Side-chain changes in a nanobody directed at a Paenibacillus NlpC/P60 protein

The site on the target, an NlpC/P60 domain-containing protein from Paenibacillus, posed a problem of mixed chemistry. Aromatic and aliphatic side chains shared the surface with arginine, lysine and small polar residues, so a binder had to cover nonpolar groups without leaving their charged and hydrogen-bonding neighbours buried and unpaired.

Target sequence: MRIKTCRSVAPSRVKQMLIYANRFVGMQYRKHPPRLEIDCSQFTRMVFAKIGVKLPRTSGEQAELGTMVSLEELRPGDLIFYHIPDRNPIEGSVGHVAIYAGKGRMVHCLPTSNVFLTNLNKPYWKAKYLFAKRLLD

Starting nanobody (VHH): QVQLVESGGGMVQPGGSLRLSCAASGFTFSNYLMSWVRRAPGKGPEWVSTIDPDDGFTNYADSVKGRFTISRDNAKNTLYLQMNSLKPEDTALYYCAAFNERTLLQHWGQGTQVTVSS

In silico complex, binder last:
């Protein structure tokens, strides 16, 4: 089922989803990693599928879903969208998506299938921020 | 020439401690996420810990939380792993790994052996 607006989801299920997402941190170094070449939007798809939420394939399509939220209003489970000029030179285009994990951190997958827990306020990421979307409420 | 050279491994009894070091050269150490990765006998690589180059945020595998502490000294181009309360399950070849989140470049060391047995 596609989400065009926020879905009502119990807080405990969002917490379960984020516990699942955090298990992928360091997956590039694990014994017998999945035979998946995953990017940022495939990672969000895998994580949201854990709670039965189906996301579209691309970060740009994912960015069209949910309700706009400010950085000050972020809740764990919100999606954060970034412009990455090296990936798409069109100014303002969506090139990366991450999942807000609380406490000023995001969990996200870089193109080489590297999953990290990263501070939103790092200058590199702060400069590339576009907007955030809430899909689970 | 990029180099990562691990040291400080050895034999220790269960409950003991070791401190690993990784000396880096040939790249701008302060721009890299630094990780420890280990490989137990007959097993594949297992991620242990990562430390962020900018804010120093640390993250650990569940199996080592509370026992291991990752740290870095950018002035000395050196990564550290303090390992306390060692268990036989910690026996492995420990590797230093570097990753640049901007360029996606990655570097590996050759490893240092840690053996925990009575």
């Amino acid at each position: 089922m596609r989400i065009k607006t926020c879905r009502s989801v119990a807080p405990s299920r969002v917490k379960q989803m984020l516990i699942y997402a955090n298990r992928f941190v360091g997956m590039q170094y694990r014994k017998h990693p999945p035979r998946l070449e995953i990017d940022c939007s495939q990672f969000t798809r895998m994580v949201f599928a854990k709670i039965g939420v189906k996301l579209p394939r691309t970060s740009g399509e994912q960015a069209e879903l949910g309700t706009m939220v400010s950085l000050e209003e972020l809740r764990p489970g919100d999606l954060i969208f970034y412009h990455i000029p090296d990936r798409n030179p069109i100014e303002g285009s969506v090139g990366h998506v991450a999942i807000y994990a609380g406490k000023g951190r995001m969990v996200h997958c870089l193109p080489t299938s590297n999953v990290f827990l990263t501070n939103l306020n790092k200058p590199y990421w702060k400069a590339k921020y576009l907007f955030a979307k809430r899909l689970l409420d | 020439q990029v180099q990562l050279v691990e040291s400080g491994g050895g034999m220790v009894q269960p409950g003991g401690s070791l401190r690993l070091s990784c000396a880096a050269s040939g790249f701008t150490f302060s721009n890299y996420l630094m990780s420890w990765v280990r490989r137990a006998p007959g097993k594949g690589p297992e991620w242990v810990s990562t430390i962020d180059p900018d804010d120093g945020f640390t993250n650990y595998a569940d199996s080592v939380k509370g026992r291991f502490t990752i740290s870095r000294d950018n002035a000395k181009n050196t990564l550290y792993l303090q390992m306390n309360s060692l268990k036989p399950e910690d026996t492995a070849l420990y590797y230093c790994a570097a990753f640049n989140e901007r360029t996606l470049l990655q570097h590996w060391g050759q490893g240092t052996q840690v053996t925990v047995s009575s």

Residues were numbered sequentially along each chain, not by an antibody scheme. All structures and changes in binding came from prediction, and none was measured.

In the starting model, the nanobody used its three binding loops (CDR1, CDR2 and CDR3) and part of its framework. Framework residues covered target Tyr29, binder Leu33 and Phe99 lay against target Phe116, and acidic residues in CDR2 and CDR3 paired with target Arg105 and Lys122. Each round made one mutation in the parent sequence, meaning the best design up to that point.

Round 1. F57Y, in CDR2, came out about level with the parent sequence in the prediction and was not kept. Phenylalanine and tyrosine both rested against target Arg105 and Leu117. The added hydroxyl found no partner, which suggested that the ring common to both supplied the useful contact.

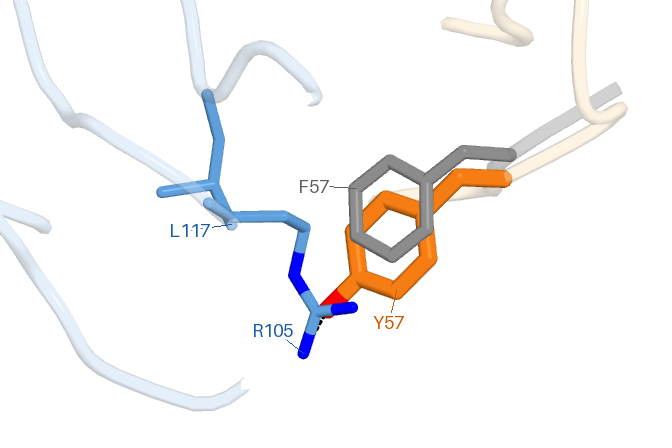
F57Y is shown beside target Arg105 and Leu117, with the old side chain in gray, the new one in orange and target residues in blue. Throughout, dashed lines are the polar contacts of just the one model drawn; the description keeps to bonds found in a majority of the models.

Round 2. The CDR3 mutation Q106H fell behind in the prediction, and glutamine stayed. Gln106 had only grazed target Tyr29 and Asn114, and the histidine variant could not be placed with confidence. A rigid ring may have been harder to accommodate than a flexible amide, but such light contacts did not explain the loss.

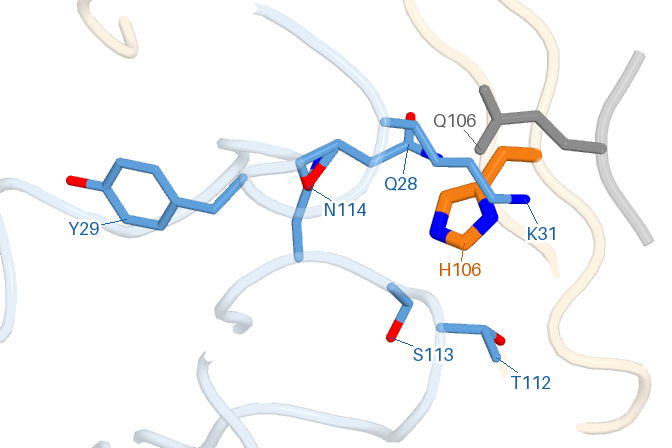
Q106H is shown among target residues including Tyr29, Lys31 and Asn114.

Round 3. With L104Y, also in CDR3, the design came out ahead in the prediction. Leucine had lain against target Pro111 and Thr112. Tyrosine gave up the threonine contact, kept the proline and formed a hydrogen bond to target Arg87. Aromatic rings often sit well on proline, and the gain plausibly came from combining that surface with a polar tip. Tyr104 was carried forward.

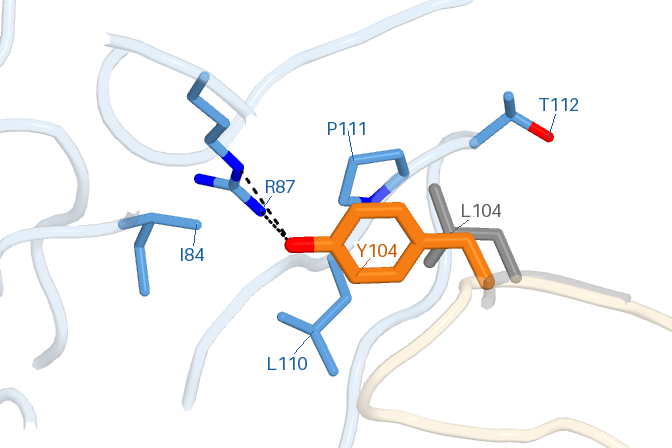
L104Y is shown with target Ile84, Arg87, Leu110, Pro111 and Thr112.

Round 4. L33Y, in CDR1, moved the design ahead in the prediction and joined the parent sequence. Like leucine, tyrosine contacted target Phe116, but it also hydrogen-bonded to target Thr118 and Lys122. Elsewhere, binder Tyr104 picked up contact with target Leu110. A ring bearing a hydroxyl appeared to suit this boundary between nonpolar and polar parts of the site.

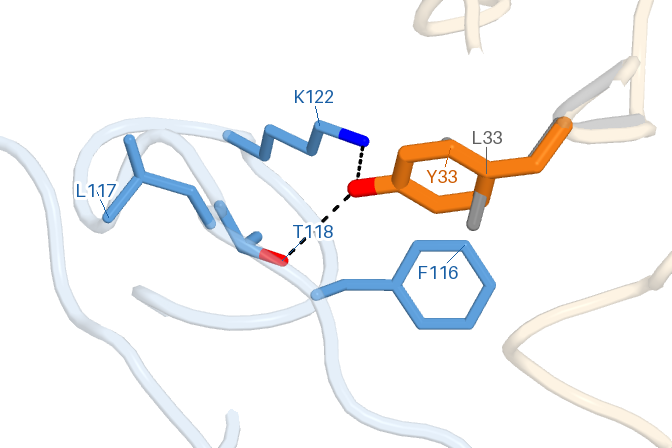
L33Y appears beside target Phe116, Leu117, Thr118 and Lys122.

Round 5. The prediction put D52N, in CDR2, ahead of the parent sequence. Aspartate had formed a salt bridge with target Lys122, whereas asparagine hydrogen-bonded to the backbone of target Leu117. Binder Asp54 took over from Asp55 in bonding to target Asn119, binder Gln106 gained packing and a hydrogen bond with target Tyr29, and binder Tyr33 lost its bond to target Lys122. With binder Asp54 and Glu101 already paired to that lysine, another carboxylate was probably worth less than an amide able to donate a hydrogen bond. Asn52 was kept.

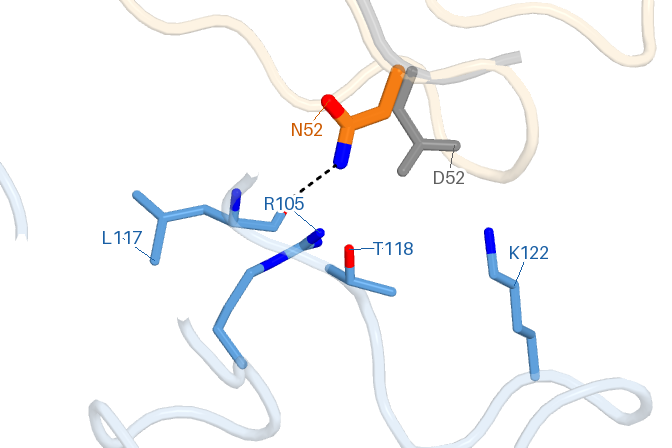
D52N is shown with target Arg105, Leu117, Thr118 and Lys122.

Round 6. N59Q, in CDR2, finished ahead in the prediction and was adopted. Asparagine had scarcely reached target Val25 and Leu117, while glutamine, longer by one methylene, settled against both. The extra reach toward these nonpolar residues seemed to outweigh a lost contact between binder Pro45 and target Lys31.

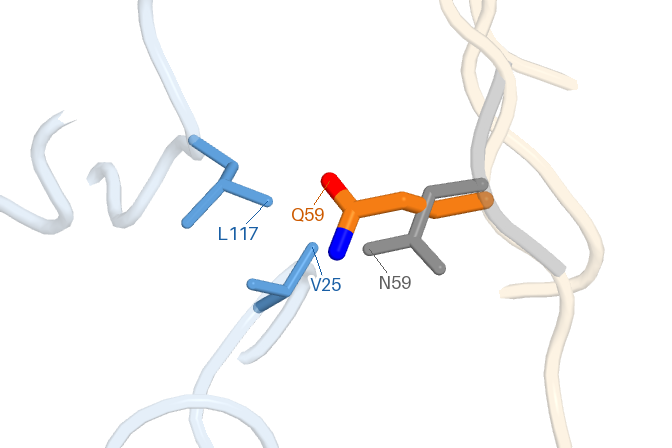
N59Q appears next to target Val25 and Leu117.

Round 7. Y33W, in CDR1, came out behind in the prediction, so Tyr33 remained. Tryptophan lay against target Phe116 and Thr118 but did not reproduce tyrosine's hydrogen bond to the threonine. Contacts regained by binder Pro45, Asp55 and Tyr104 did not make up the difference. Since both leucine and tryptophan trailed tyrosine, a well-placed hydroxyl likely mattered more here than nonpolar bulk.

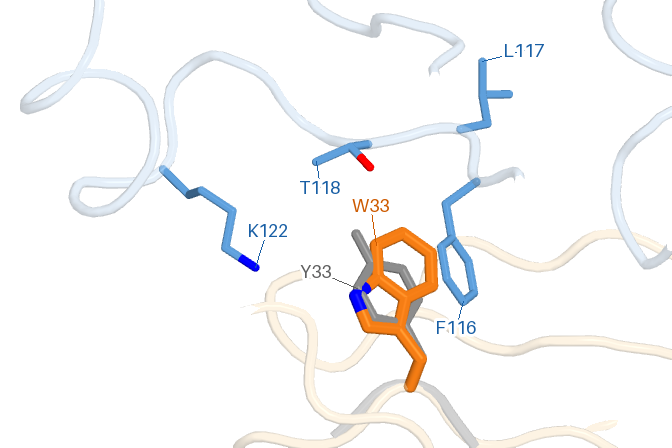
Y33W is shown with target Phe116, Leu117, Thr118 and Lys122.

Round 8. The CDR2 mutation F57S left the design far behind in the prediction and was discarded. It removed the ring that had covered target Arg105 and Leu117, and no reliable binding geometry emerged. Given that tyrosine had been tolerated, the position appeared to need a broad side chain able to span the leucine and the arginine.

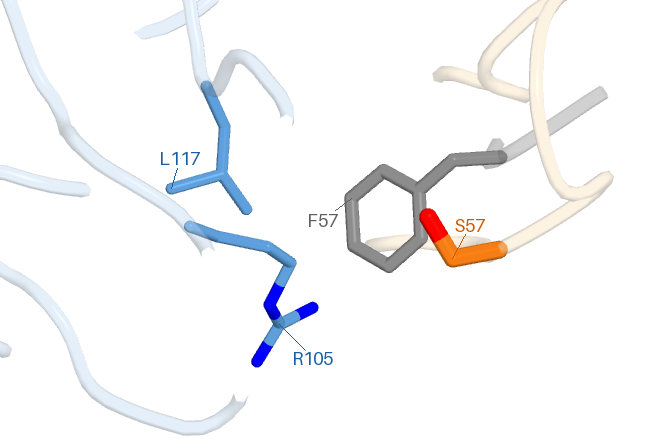
F57S appears beside target Arg105 and Leu117.

Round 9. D55N, also in CDR2, dropped far behind the parent sequence in the prediction and was not retained. Aspartate had formed a salt bridge with target Arg105. Asparagine has nearly the same shape without the charge, so the result pointed to that ion pair, although the variant's placement was too uncertain to show what replaced it.

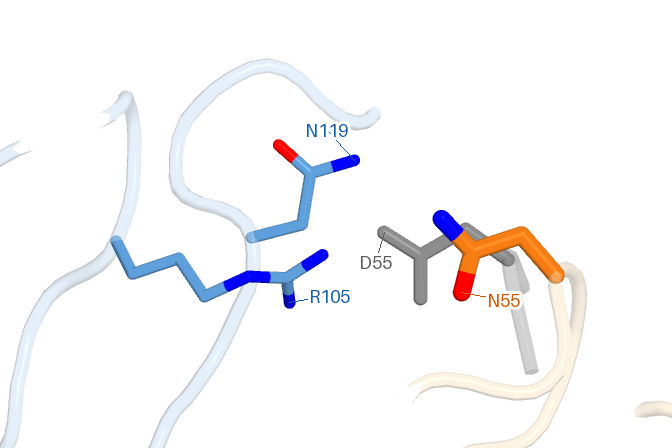
The D55N variant is laid onto the earlier design's pose, beside target Arg105 and Asn119.

Round 10. At the same position, D55W came out far behind in the prediction. Tryptophan lost the salt bridge to target Arg105 and made no consistent contact with the target in exchange. A large neutral ring seemed no substitute for a carboxylate facing arginine, and Asp55 stayed.

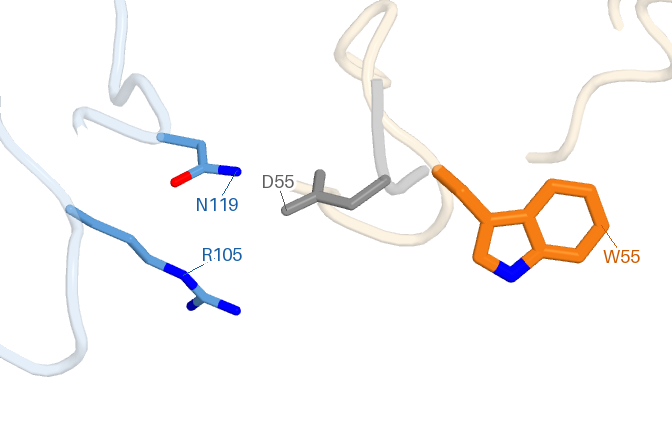
D55W is shown with target Arg105 and Asn119.

Round 11. The prediction placed F99R, in CDR3, far behind, and the parent sequence was unchanged. Phenylalanine had nestled against target Leu110, Asn114 and Phe116, while the arginine variant gave no dependable model of the complex. A likely reason was the cost of putting a charge into a largely nonpolar patch while removing the ring that had fitted it.

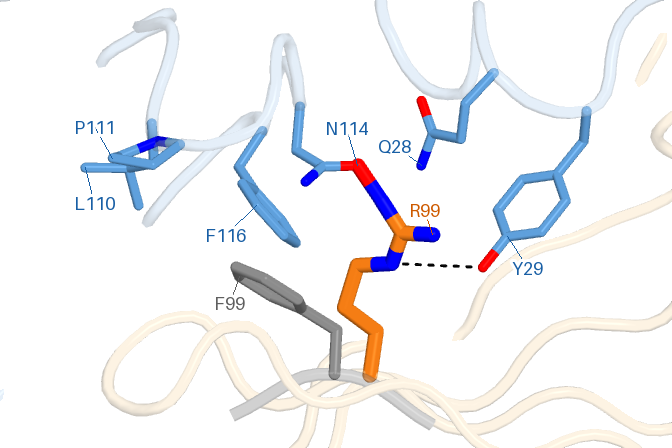
F99R is shown among target residues including Leu110, Asn114 and Phe116.

Round 12. T50W, in CDR2, ended far behind in the prediction and was set aside. Threonine had contacted target Phe116, and tryptophan reached target Val25 and Val115 as well. Binder Pro45 regained contact with target Lys31, while binder Gln106 lost its packing against target Tyr29. These changes alone did not explain so large a loss, though the bulky indole may have crowded an already close fit.

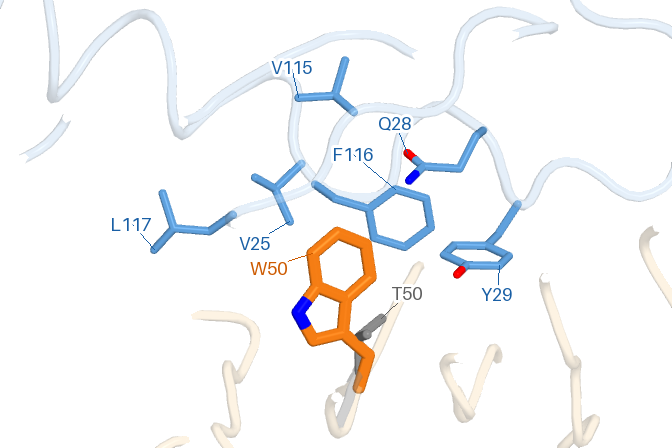
T50W appears among target residues including Val25, Tyr29, Val115 and Phe116.

Round 13. D55E, in CDR2, trailed the parent sequence in the prediction and was not kept. Glutamate preserved the charge but held neither the salt bridge to target Arg105 nor any other stable contact. Binder Asp54 also lost its packing against target Lys122, although binder Pro45 met target Lys31 again. The setback was smaller than with asparagine or tryptophan, suggesting that both the charge and the short reach of aspartate counted.

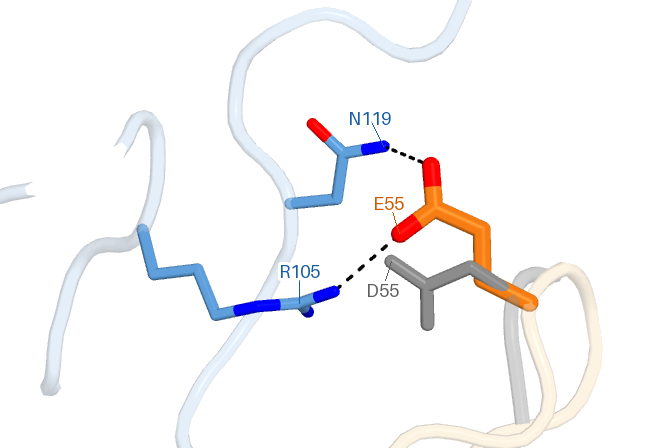
D55E is shown beside target Arg105 and Asn119.

Round 14. N52D, which restored the starting residue in CDR2, came out behind in the prediction. The hydrogen bond to the backbone of target Leu117 gave way to the salt bridge with target Lys122. Binder Tyr33 and Asp55 recovered their earlier hydrogen bonds, but binder Asp54 lost its bond to target Asn119 and binder Gln106 its packing against target Tyr29. This near reversal of round 5 supported a preference for the amide and its accompanying contacts, and Asn52 remained.

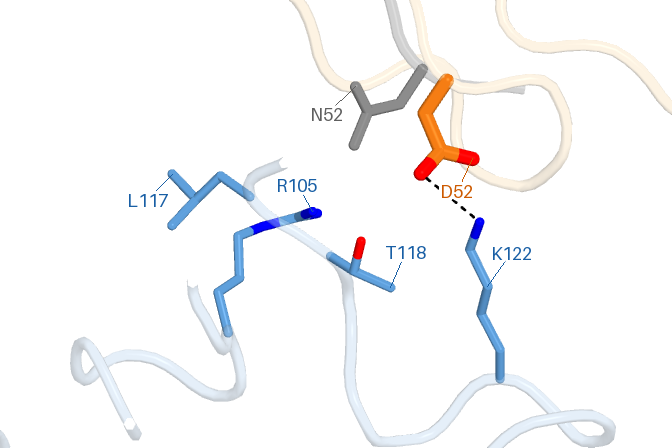
N52D appears with target Arg105, Leu117, Thr118 and Lys122.

Round 15. With D54L, in CDR2, the design fell behind in the prediction, and aspartate was retained. Leucine still leaned on target Lys122 but could form neither the salt bridge to it nor the hydrogen bond to target Asn119, which passed to binder Asp55. Nonpolar contact with the lysine apparently did not replace charge pairing.

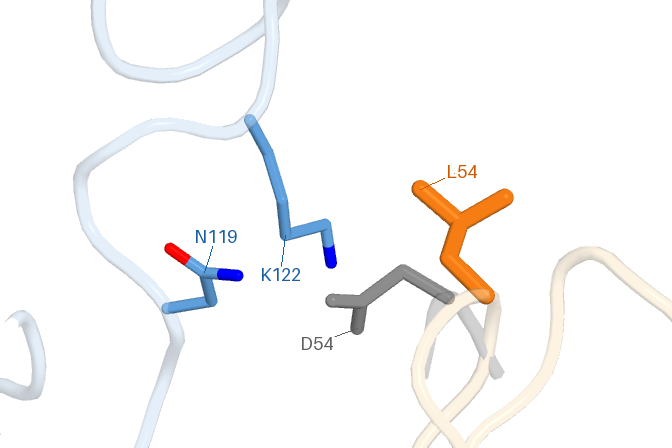
D54L is shown next to target Asn119 and Lys122.

Round 16. The CDR3 mutation F99L came out far behind in the prediction and was dropped. Leucine kept contact with target Asn114 and Phe116 but exchanged target Leu110 for Thr112. Binder Pro45 and Tyr104 gained packing, while binder Asp54, Glu101 and Gln106 lost hydrogen bonds to target Asn119, Trp125 and Tyr29, respectively. Together with the arginine result, this suggested that nonpolar character was insufficient and that the flat phenyl ring helped seat the wider interface.

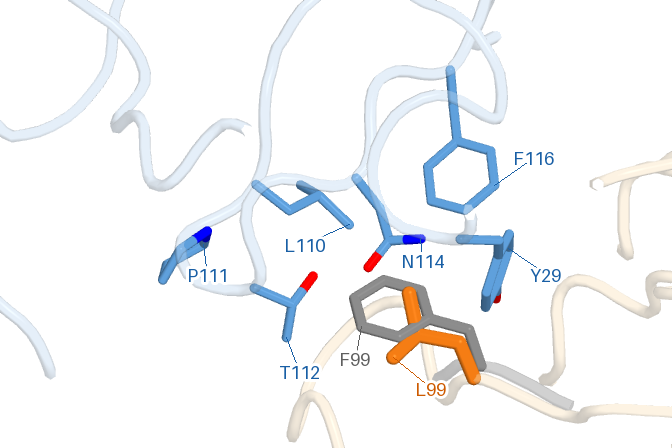
F99L appears among target residues including Leu110, Thr112, Asn114 and Phe116.

Round 17. N31D, in CDR1, ran roughly even with the parent sequence in the prediction and was not adopted. Neither residue made lasting contact with the target. An added negative charge seemed to offer little without a partner in reach, even at a site rich in basic residues.

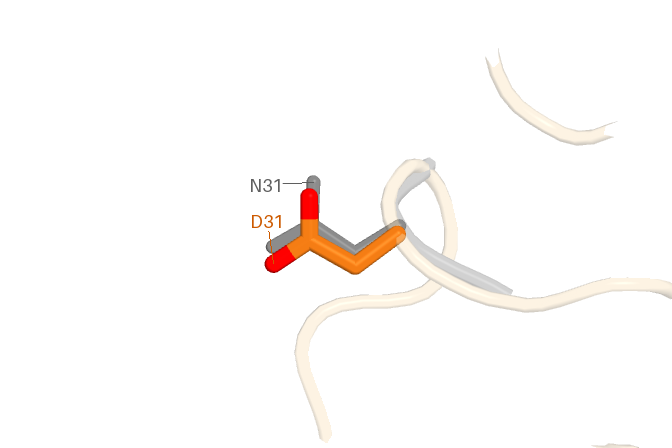
N31D is shown with no target residue close enough to be drawn.

The best design combined L33Y, D52N, N59Q and L104Y. It came out far ahead of the starting nanobody in the prediction, with a confidently modelled interface.

Final sequence: QVQLVESGGGMVQPGGSLRLSCAASGFTFSNYYMSWVRRAPGKGPEWVSTINPDDGFTQYADSVKGRFTISRDNAKNTLYLQMNSLKPEDTALYYCAAFNERTYLQHWGQGTQVTVSS

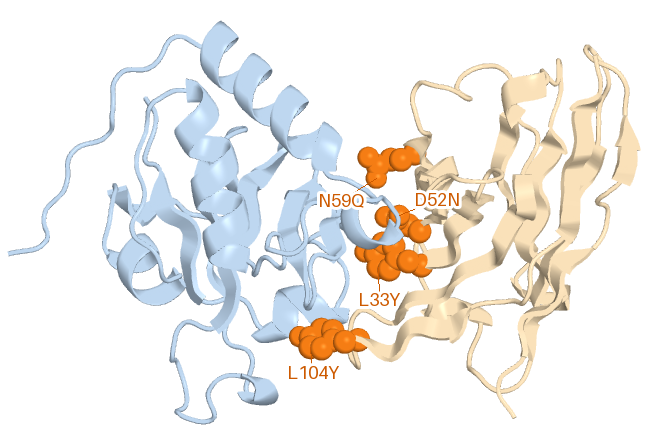
The whole final complex is shown with the target in pale blue, the binder in pale orange and the side chains that differ from the start as orange spheres.

Overall, the predictions favored aromatic cover for the nonpolar parts of the target's strands. Binder position 99 called for phenylalanine against target Leu110, Asn114 and Phe116, and position 57 for phenylalanine or tyrosine against target Arg105 and Leu117. Tyrosine was preferred at binder position 33, where it joined packing on target Phe116 to a hydrogen bond with Thr118. It was also preferred at 104, against target Pro111, although its bond to target Arg87 was absent from the final model. Glutamine at binder position 59 supplied the reach to target Val25 and Leu117.

On the polar side, the predictions favored aspartate at binder positions 54 and 55, facing target Lys122 and Arg105, and a neutral asparagine at 52 for the backbone of target Leu117. Binder Gln106 bonded to target Tyr29, which was also enclosed by binder Ser35, Val37, Trp47, Ala97 and Trp108. Those five were never varied, nor were binder Glu101 and Arg102, which engaged target Lys122, Tyr124 and Trp125, so their roles rested on modelled contacts alone.

The changes to avoid, by prediction, were removing the rings at binder positions 57 and 99, placing tryptophan at 33 or 50 or histidine at 106, returning a charge to 52, removing the charge at 54 or 55, and lengthening the acid at 55.